# Mutating a nanobody against an EthD family reductase

The target is an EthD family reductase from Actinomycetota, possibly a single domain of it: MIRVFVLYPEPPDQERYEQHVELSRREVPHATIRHGRIFGSPQGEPDFAYYFEYEFPDRDAFRASEGGLSKAAEDANAMGIDFRVFFASVQ

The starting binder is a nanobody (VHH) of 116 residues: EVQLVESGGGLVQPGRSLTLSCAASGFSVRGELFGWYRQAPGKQRELVAAIFSAVINYADSVKGRFTISRDNAKNSIYLQMNSLRPEDTALYYCAALLIDEEKRYWGQGTQVTVSS

Here is the predicted structure of the unmutated complex.
Amino acid sequence: MIRVFVLYPEPPDQERYEQHVELSRREVPHATIRHGRIFGSPQGEPDFAYYFEYEFPDRDAFRASEGGLSKAAEDANAMGIDFRVFFASVQ
Amino acid sequence: EVQLVESGGGLVQPGRSLTLSCAASGFSVRGELFGWYRQAPGKQRELVAAIFSAVINYADSVKGRFTISRDNAKNSIYLQMNSLRPEDTALYYCAALLIDEEKRYWGQGTQVTVSS
Repeated sequence: MIRVFVLYPEPPDQERYEQHVELSRREVPHATIRHGRIFGSPQGEPDFAYYFEYEFPDRDAFRASEGGLSKAAEDANAMGIDFRVFFASVQ
Repeated sequence: EVQLVESGGGLVQPGRSLTLSCAASGFSVRGELFGWYRQAPGKQRELVAAIFSAVINYADSVKGRFTISRDNAKNSIYLQMNSLRPEDTALYYCAALLIDEEKRYWGQGTQVTVSS
């Protein structure tokens, strides 16, 4: 099971962000999408304000989503805010 | 067998340009994470540029001068290096992270030397 995490250092504009969420669900239908606010850390002020994750059931679903992920990435770029991307597996 | 082969390194004068190429074999470059790294003598290897799909990142020291790109048809990754400086002198490596394998593969490197 593969997961793609997107972390935003600053809170996005909420109306634009909602459009991004809608586009991402439409373009990446094989993923379970979860997202939310990061509000605390024992290390002090969190370095990130929001997270957005894609959960793929298997590598075939991940591979099939390359085109949709590209469109979602283009839209994330168009929001004009900084973000970080991480790839992880569930063991 | 996964292989990455860098080419295009050489000796150039400051202010000139150079294009590095990374030819991949044994897998498709589509949908994987690629990076160009460099290591100067006595220094740690550092990320120069990375590309995954439409997401591209550059080290601050090369922003505006270097451009990473992917050519799916040629199964290759490129680094266009403009306005080269002596501090860009390093051994440059192409790297691929095959995401569903959770494994990074490295080329053997190509030397770039910027000297007056």

The site spans a helical stretch of the target, from Arg59 to Asn77, and a neighbouring hydrophobic surface formed by Phe83, Val85 and Phe87. The binder's CDR1 loop starts out pairing with the charged Arg63 and Glu66, CDR2 reaches from Ala73 across to the hydrophobic surface, and CDR3 meets Arg59, Phe62, Arg63 and Ser89. All three loops touch target Phe87. Residues are numbered sequentially along each chain, not by an antibody scheme. All structures and outcomes here are computed, not measured.

Trial 1. Arg30→Lys and Glu32→Asp, both in CDR1, are together predicted to strengthen binding. The shorter Asp32 keeps the salt bridge to target Arg63, while Lys30 only grazes target Glu66, where arginine had packed and formed a salt bridge. These contacts do not explain the gain, and neither mutation can be credited alone. The pair is carried forward as the running best.

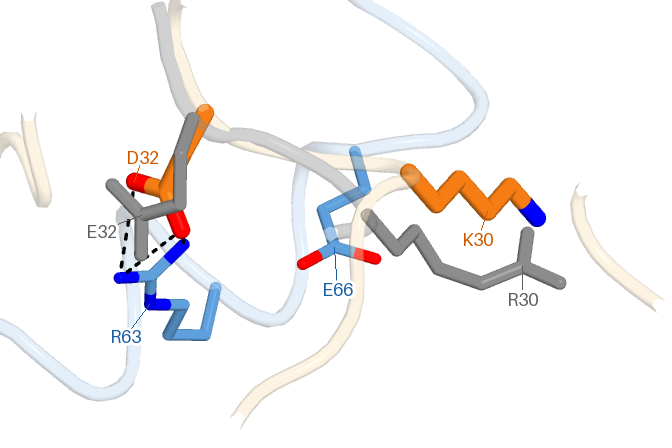
Arg30→Lys and Glu32→Asp beside target Arg63 and Glu66, with old side chains in gray, new ones in orange and target residues in blue. These views use one predicted model apiece and draw its polar contacts as dashes; the text goes by what most predictions agree on, which may be fewer bonds.

Trial 2. With Phe52→Trp in CDR2, the modelled interface improves. Phenylalanine rests on target Phe87, and tryptophan keeps that contact while extending to Val85. The larger ring probably covers more of the hydrophobic strand surface, shielding it from water. Trp52 joins the running best.

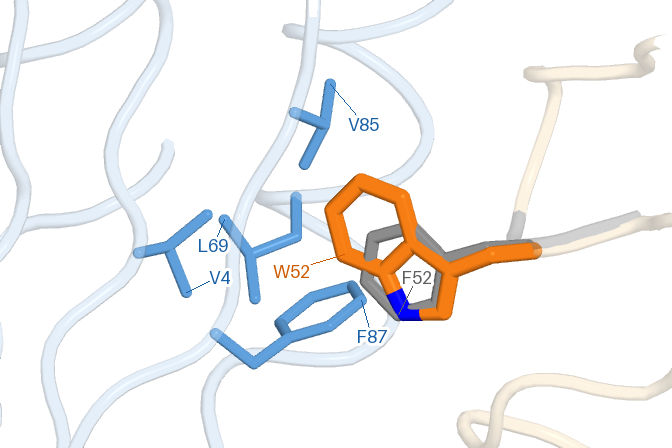
Phe52→Trp with target Val4, Leu69, Val85 and Phe87.

Trial 3. Val55→Glu in CDR2 and Ile99→Glu in CDR3 are predicted to weaken binding greatly. In the running best, Val55 lies against target Phe83, and Ile99 against Phe62 and Phe87. The variant cannot be placed reliably on the target, so its contacts are unknown. A likely reason is the cost of burying carboxylates against aromatic rings, though either mutation could dominate. Neither is kept.

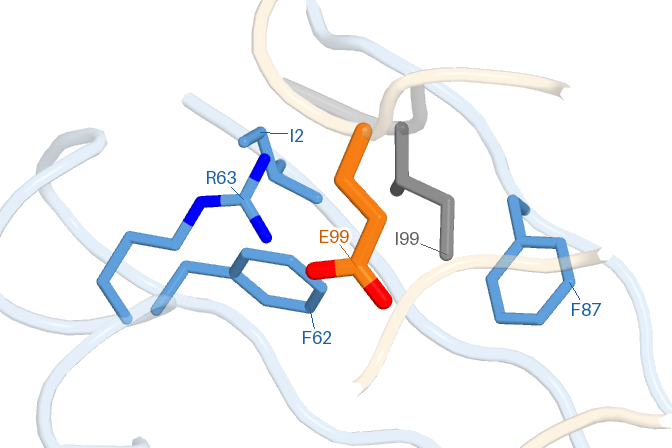
Ile99→Glu, laid onto the earlier design's pose, with target Ile2, Phe62, Arg63 and Phe87.

Trial 4. Combining Asp32→Glu in CDR1 with Ser53→Val in CDR2 leaves predicted binding about the same. Serine only brushes target Leu69, Ser70 and Ala73, whereas valine settles against Ser70. Meanwhile, position 32 loses its salt bridge to target Arg63, and binder Asp100 loses a backbone hydrogen bond to target Arg59. The gain and losses may cancel, or each may matter little. The running best stands.

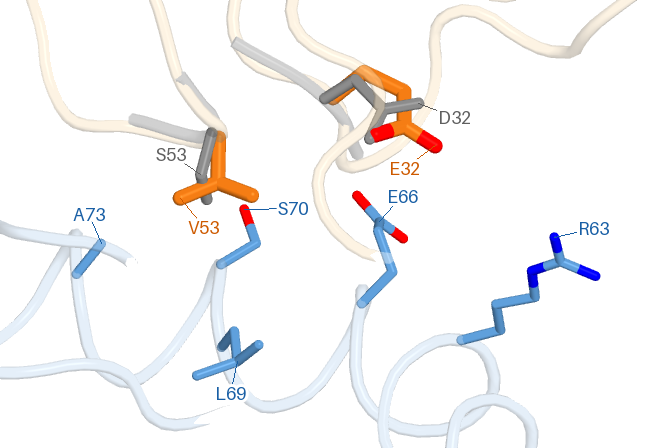
Ser53→Val and Asp32→Glu with target Arg63, Glu66, Leu69, Ser70 and Ala73.

Trial 5. For Leu33→Tyr in CDR1 with Ile99→Met in CDR3, the predicted effect is strongly negative. Both positions still touch target Phe87, Met99 still reaches Phe62, and binder Ser53 even gains a hydrogen bond to the backbone of target Ser70. The contacts therefore do not account for the drop. A bulky tyrosine or a flexible methionine may fit the same neighbours less well, and the running best keeps Leu33 and Ile99.

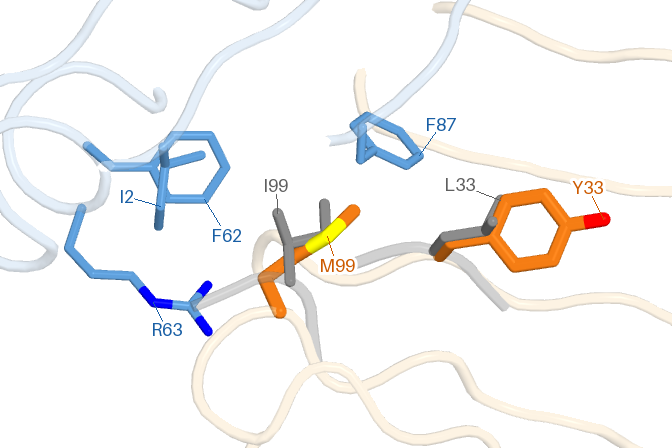
Ile99→Met and Leu33→Tyr with target Ile2, Phe62, Arg63 and Phe87.

Trial 6. Trp52→Leu in CDR2 and Asp100→Lys in CDR3 are predicted to diminish binding sharply. The variant has no dependable modelled position on the target. It gives up the ring that covers target Val85 and Phe87, and it puts a positive charge where aspartate had packed on target Arg59 and paired with Arg63. Lost packing and charge repulsion are both plausible causes. Both mutations are discarded.

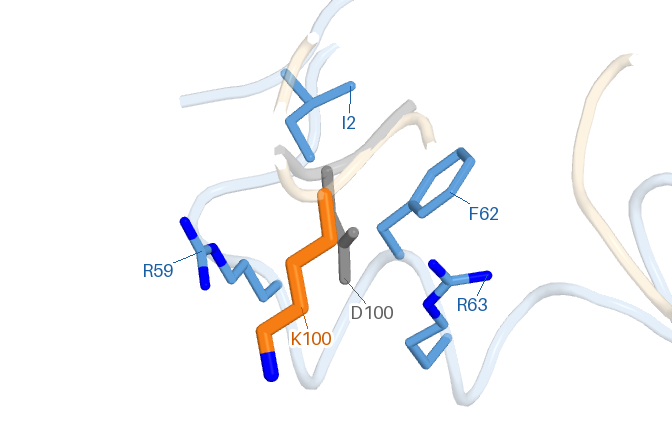
Asp100→Lys, laid onto the earlier design's pose, with target Ile2, Arg59, Phe62 and Arg63.

Trial 7. On its own, Leu33→Lys in CDR1 is predicted to be harmful. Lysine lies against target Phe87 just as leucine does, but its slender chain ends in a charge that prefers water. The aromatic surface probably suits a branched, nonpolar side chain better. Leu33 stays.

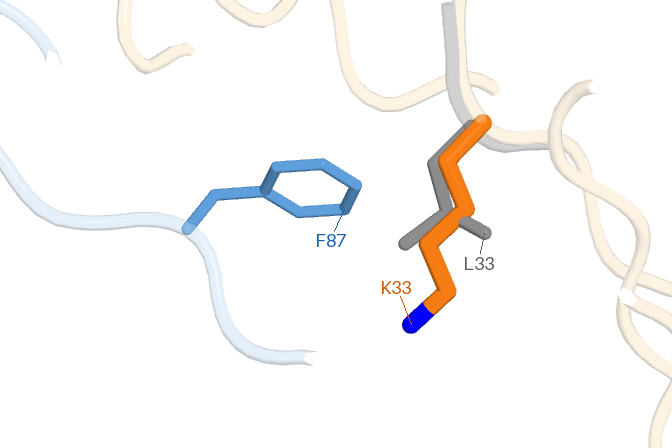
Leu33→Lys beside target Phe87.

Trial 8. When Gly31→Gln in CDR1 accompanies Leu97→Gly in CDR3, the modelled interface deteriorates. Glycine's backbone hydrogen bond to target Glu66 gives way to glutamine's hydrogen bonds with Arg63 and packing on Arg63 and Glu66. Binder Asp100 gains a salt bridge to target Arg59, while position 97 loses its faint contact with target Phe87. The added contacts bring no net benefit, perhaps because removing or introducing glycine changes the shapes a loop prefers. The pair is dropped.

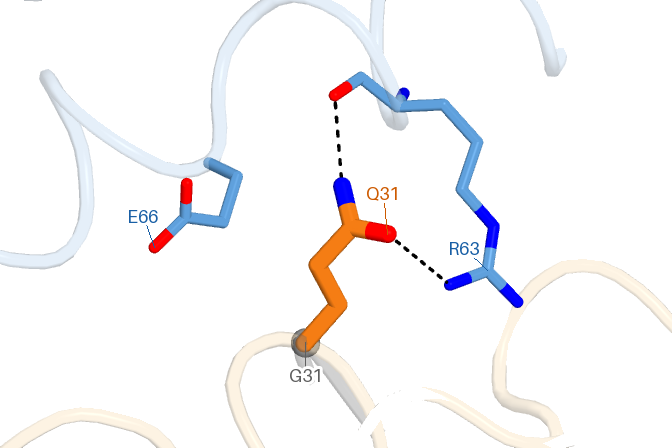
Gly31→Gln with target Arg63 and Glu66.

Trial 9. Asp32→Glu in CDR1, now with Ala54→Gly in CDR2, is predicted to weaken binding greatly. Glu32 again lacks the salt bridge to target Arg63. Gly54 keeps the backbone hydrogen bond to target Asn77 but loses alanine's packing on Ala73 and Glu74, and the binder shifts on the target. Since Glu32 is tolerated in trial 4, the missing methyl group is the likelier cause, although it is not tested alone. The running best is unchanged.

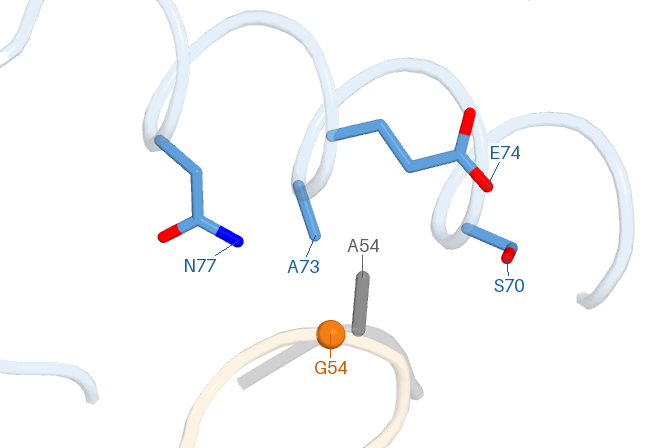
Ala54→Gly with target Ser70, Ala73, Glu74 and Asn77.

Trial 10. Ala54→Thr in CDR2 and Asp100→Glu in CDR3 have a negative predicted effect. Threonine adds a hydrogen bond to the backbone of target Glu74 but no longer rests on Ala73. Glu100 keeps the salt bridge to target Arg63 and extends its packing to Phe62 and Arg63, yet loses the backbone hydrogen bond to Arg59. Binder Asp32 also loses its bridge to Arg63. Either larger side chain may disturb a close fit, and neither is retained.

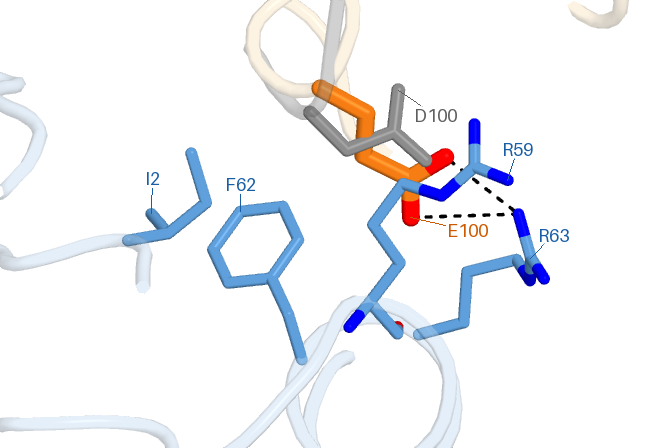
Asp100→Glu with target Ile2, Arg59, Phe62 and Arg63.

Trial 11. Ser53→Leu in CDR2 and Asp100→Leu in CDR3 are predicted to boost binding. Leu53 packs against target Leu69 and Ser70, which serine hardly reached. Leu100 keeps the backbone hydrogen bond to target Arg59 and lies along Arg59, Phe62 and Arg63. Binder positions 32 and 100 both lose their salt bridges to Arg63, while Lys30 gains one to target Glu66. Arginine has a hydrocarbon stem as well as a charged tip, so nonpolar packing may well repay the lost charge pairs. Both leucines enter the running best, their separate contributions unresolved.

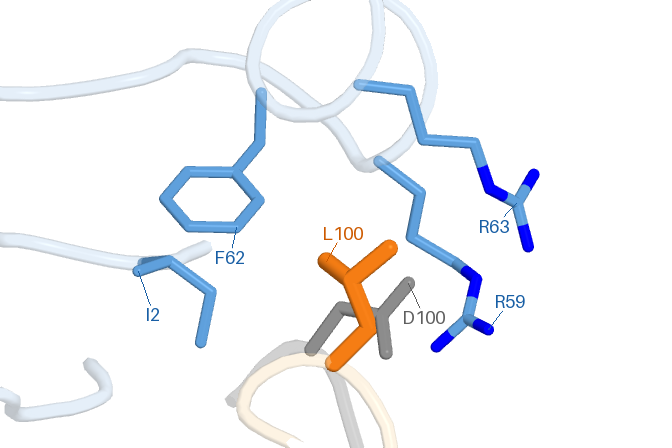
Asp100→Leu with target Ile2, Arg59, Phe62 and Arg63.

Trial 12. With Leu97→Asp and Leu100→Tyr, both in CDR3, the modelled interface deteriorates. Asp97 loses the light contact with target Phe87. Tyr100 reaches target Ile2 and Asp58 as well as Arg59 and Phe62, but leaves Arg63. Elsewhere, binder Trp52 gains contact with target Val4, while Lys30 and Gly31 both let go of target Glu66. The large ring or the new charge may unsettle the way CDR1 sits. Neither mutation is kept.

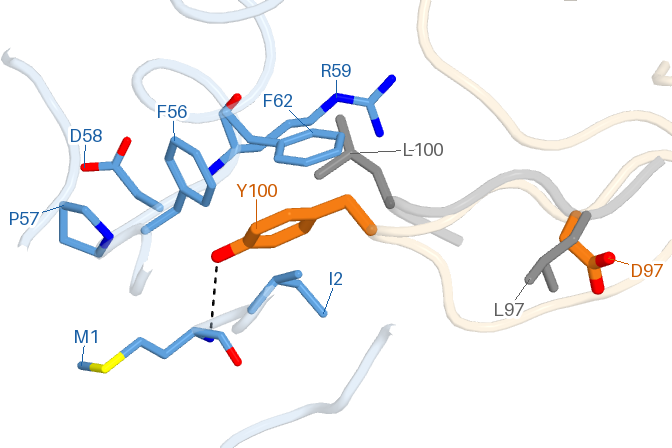
Leu100→Tyr and Leu97→Asp with target residues including Ile2, Asp58, Arg59 and Phe62.

Trial 13. The single mutation Leu53→Gly in CDR2 is predicted to diminish binding. Packing on target Leu69 and Ser70 shrinks to a slight touch of Ser70. Binder Trp52 picks up Leu69, but Lys30 loses its salt bridge to target Glu66. This suggests that the leucine contributes in its own right, by filling space against the helix or by keeping the loop less flexible than glycine does. Leu53 remains.

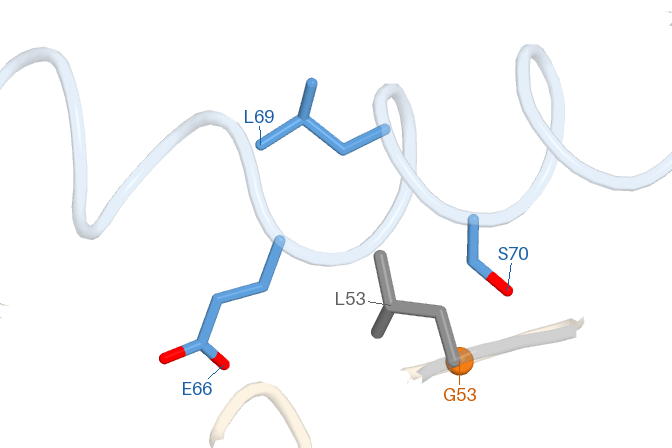
Leu53→Gly with target Glu66, Leu69 and Ser70.

Trial 14. Lys30→Arg in CDR1 and Leu100→Val in CDR3 are predicted to be harmless, with no clear gain. Arg30 touches target Glu66 without forming the salt bridge. Valine reproduces leucine's packing on target Arg59, Phe62 and Arg63, along with its backbone hydrogen bond, so a smaller aliphatic residue appears adequate here. The running best retains Lys30 and Leu100.

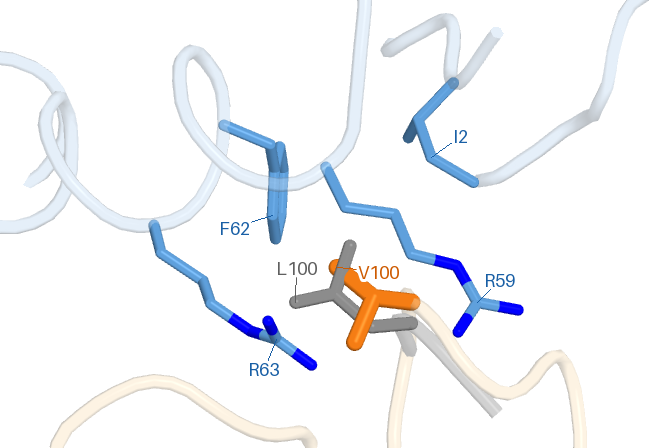
Leu100→Val with target Ile2, Arg59, Phe62 and Arg63.

Trial 15. For Asp32→Glu alone in CDR1, the predicted effect is neutral. In this background neither acid makes a lasting contact with the target, which probably explains why the extra methylene group matters so little. Asp32 stays.

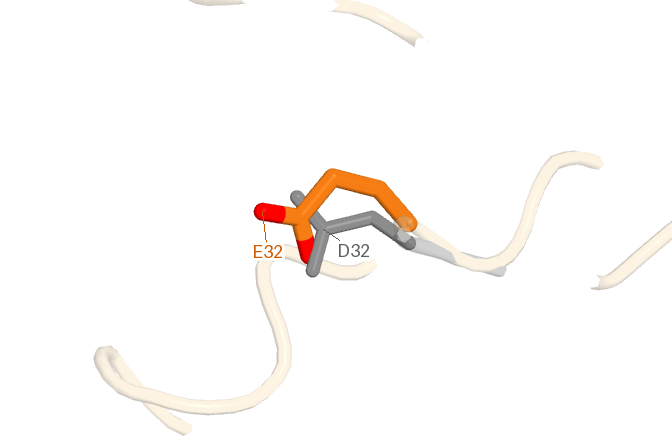
Asp32→Glu, with no target residue close enough to be drawn.

Trial 16. Gly31→Lys in CDR1 and Leu100→Tyr in CDR3 are predicted to be very harmful. Lys31 lies against target Glu66 but forms no salt bridge and loses glycine's backbone hydrogen bond. Tyr100 again trades target Arg63 for Ile2 and Asp58. As in trials 8 and 12, a poorer result accompanies loss of the Gly31 hydrogen bond, which hints that it matters, though each case involves two mutations. The pair is set aside.

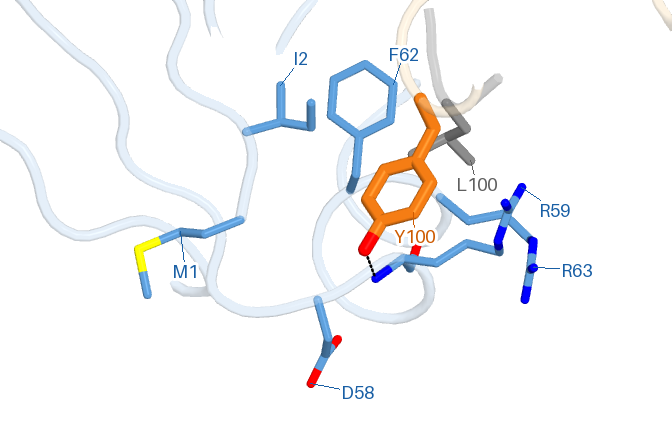
Leu100→Tyr with target Met1, Ile2, Asp58, Arg59, Phe62 and Arg63.

The best design overall comes from trial 11 and carries Arg30→Lys, Glu32→Asp, Phe52→Trp, Ser53→Leu and Asp100→Leu. It is predicted to bind far more strongly than the start, with moderate confidence in the modelled interface.

Its sequence is: EVQLVESGGGLVQPGRSLTLSCAASGFSVKGDLFGWYRQAPGKQRELVAAIWLAVINYADSVKGRFTISRDNAKNSIYLQMNSLRPEDTALYYCAALLILEEKRYWGQGTQVTVSS

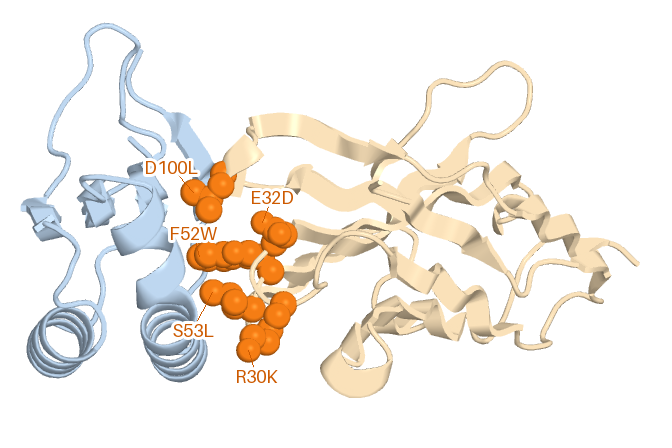
The whole final complex, with the target in pale blue, the binder in pale orange and the side chains that differ from the start as orange spheres.

Against this target, the predictions favor well-fitted hydrophobic side chains. On the nonpolar surface, these are binder Trp52 over target Val85 and Phe87, Leu33 on Phe87, Val55 on Phe83, and Ile99 against Phe62 and Phe87. Along the helical stretch, they are binder Leu53 against target Leu69 and Ser70, a compact Ala54 against Ala73 and Glu74, and leucine or valine at position 100 beside Arg59, Phe62 and Arg63.

The favored design also keeps backbone hydrogen bonds from binder Gly31, Ala54 and Leu100 to target Glu66, Asn77 and Arg59, respectively, and a hydrogen bond from binder Glu102 to target Ser89. Either lysine or arginine seems acceptable at binder position 30, and salt bridges to target Arg63 appear dispensable. The predictions argue directly against lysine at binder position 33 and glycine at 53. From paired mutations only, they also caution against acids at 55, 97 and 99, lysine or tyrosine at 100, Tyr33 with Met99, leucine at 52, glycine at 97, and replacing Gly31 or Ala54.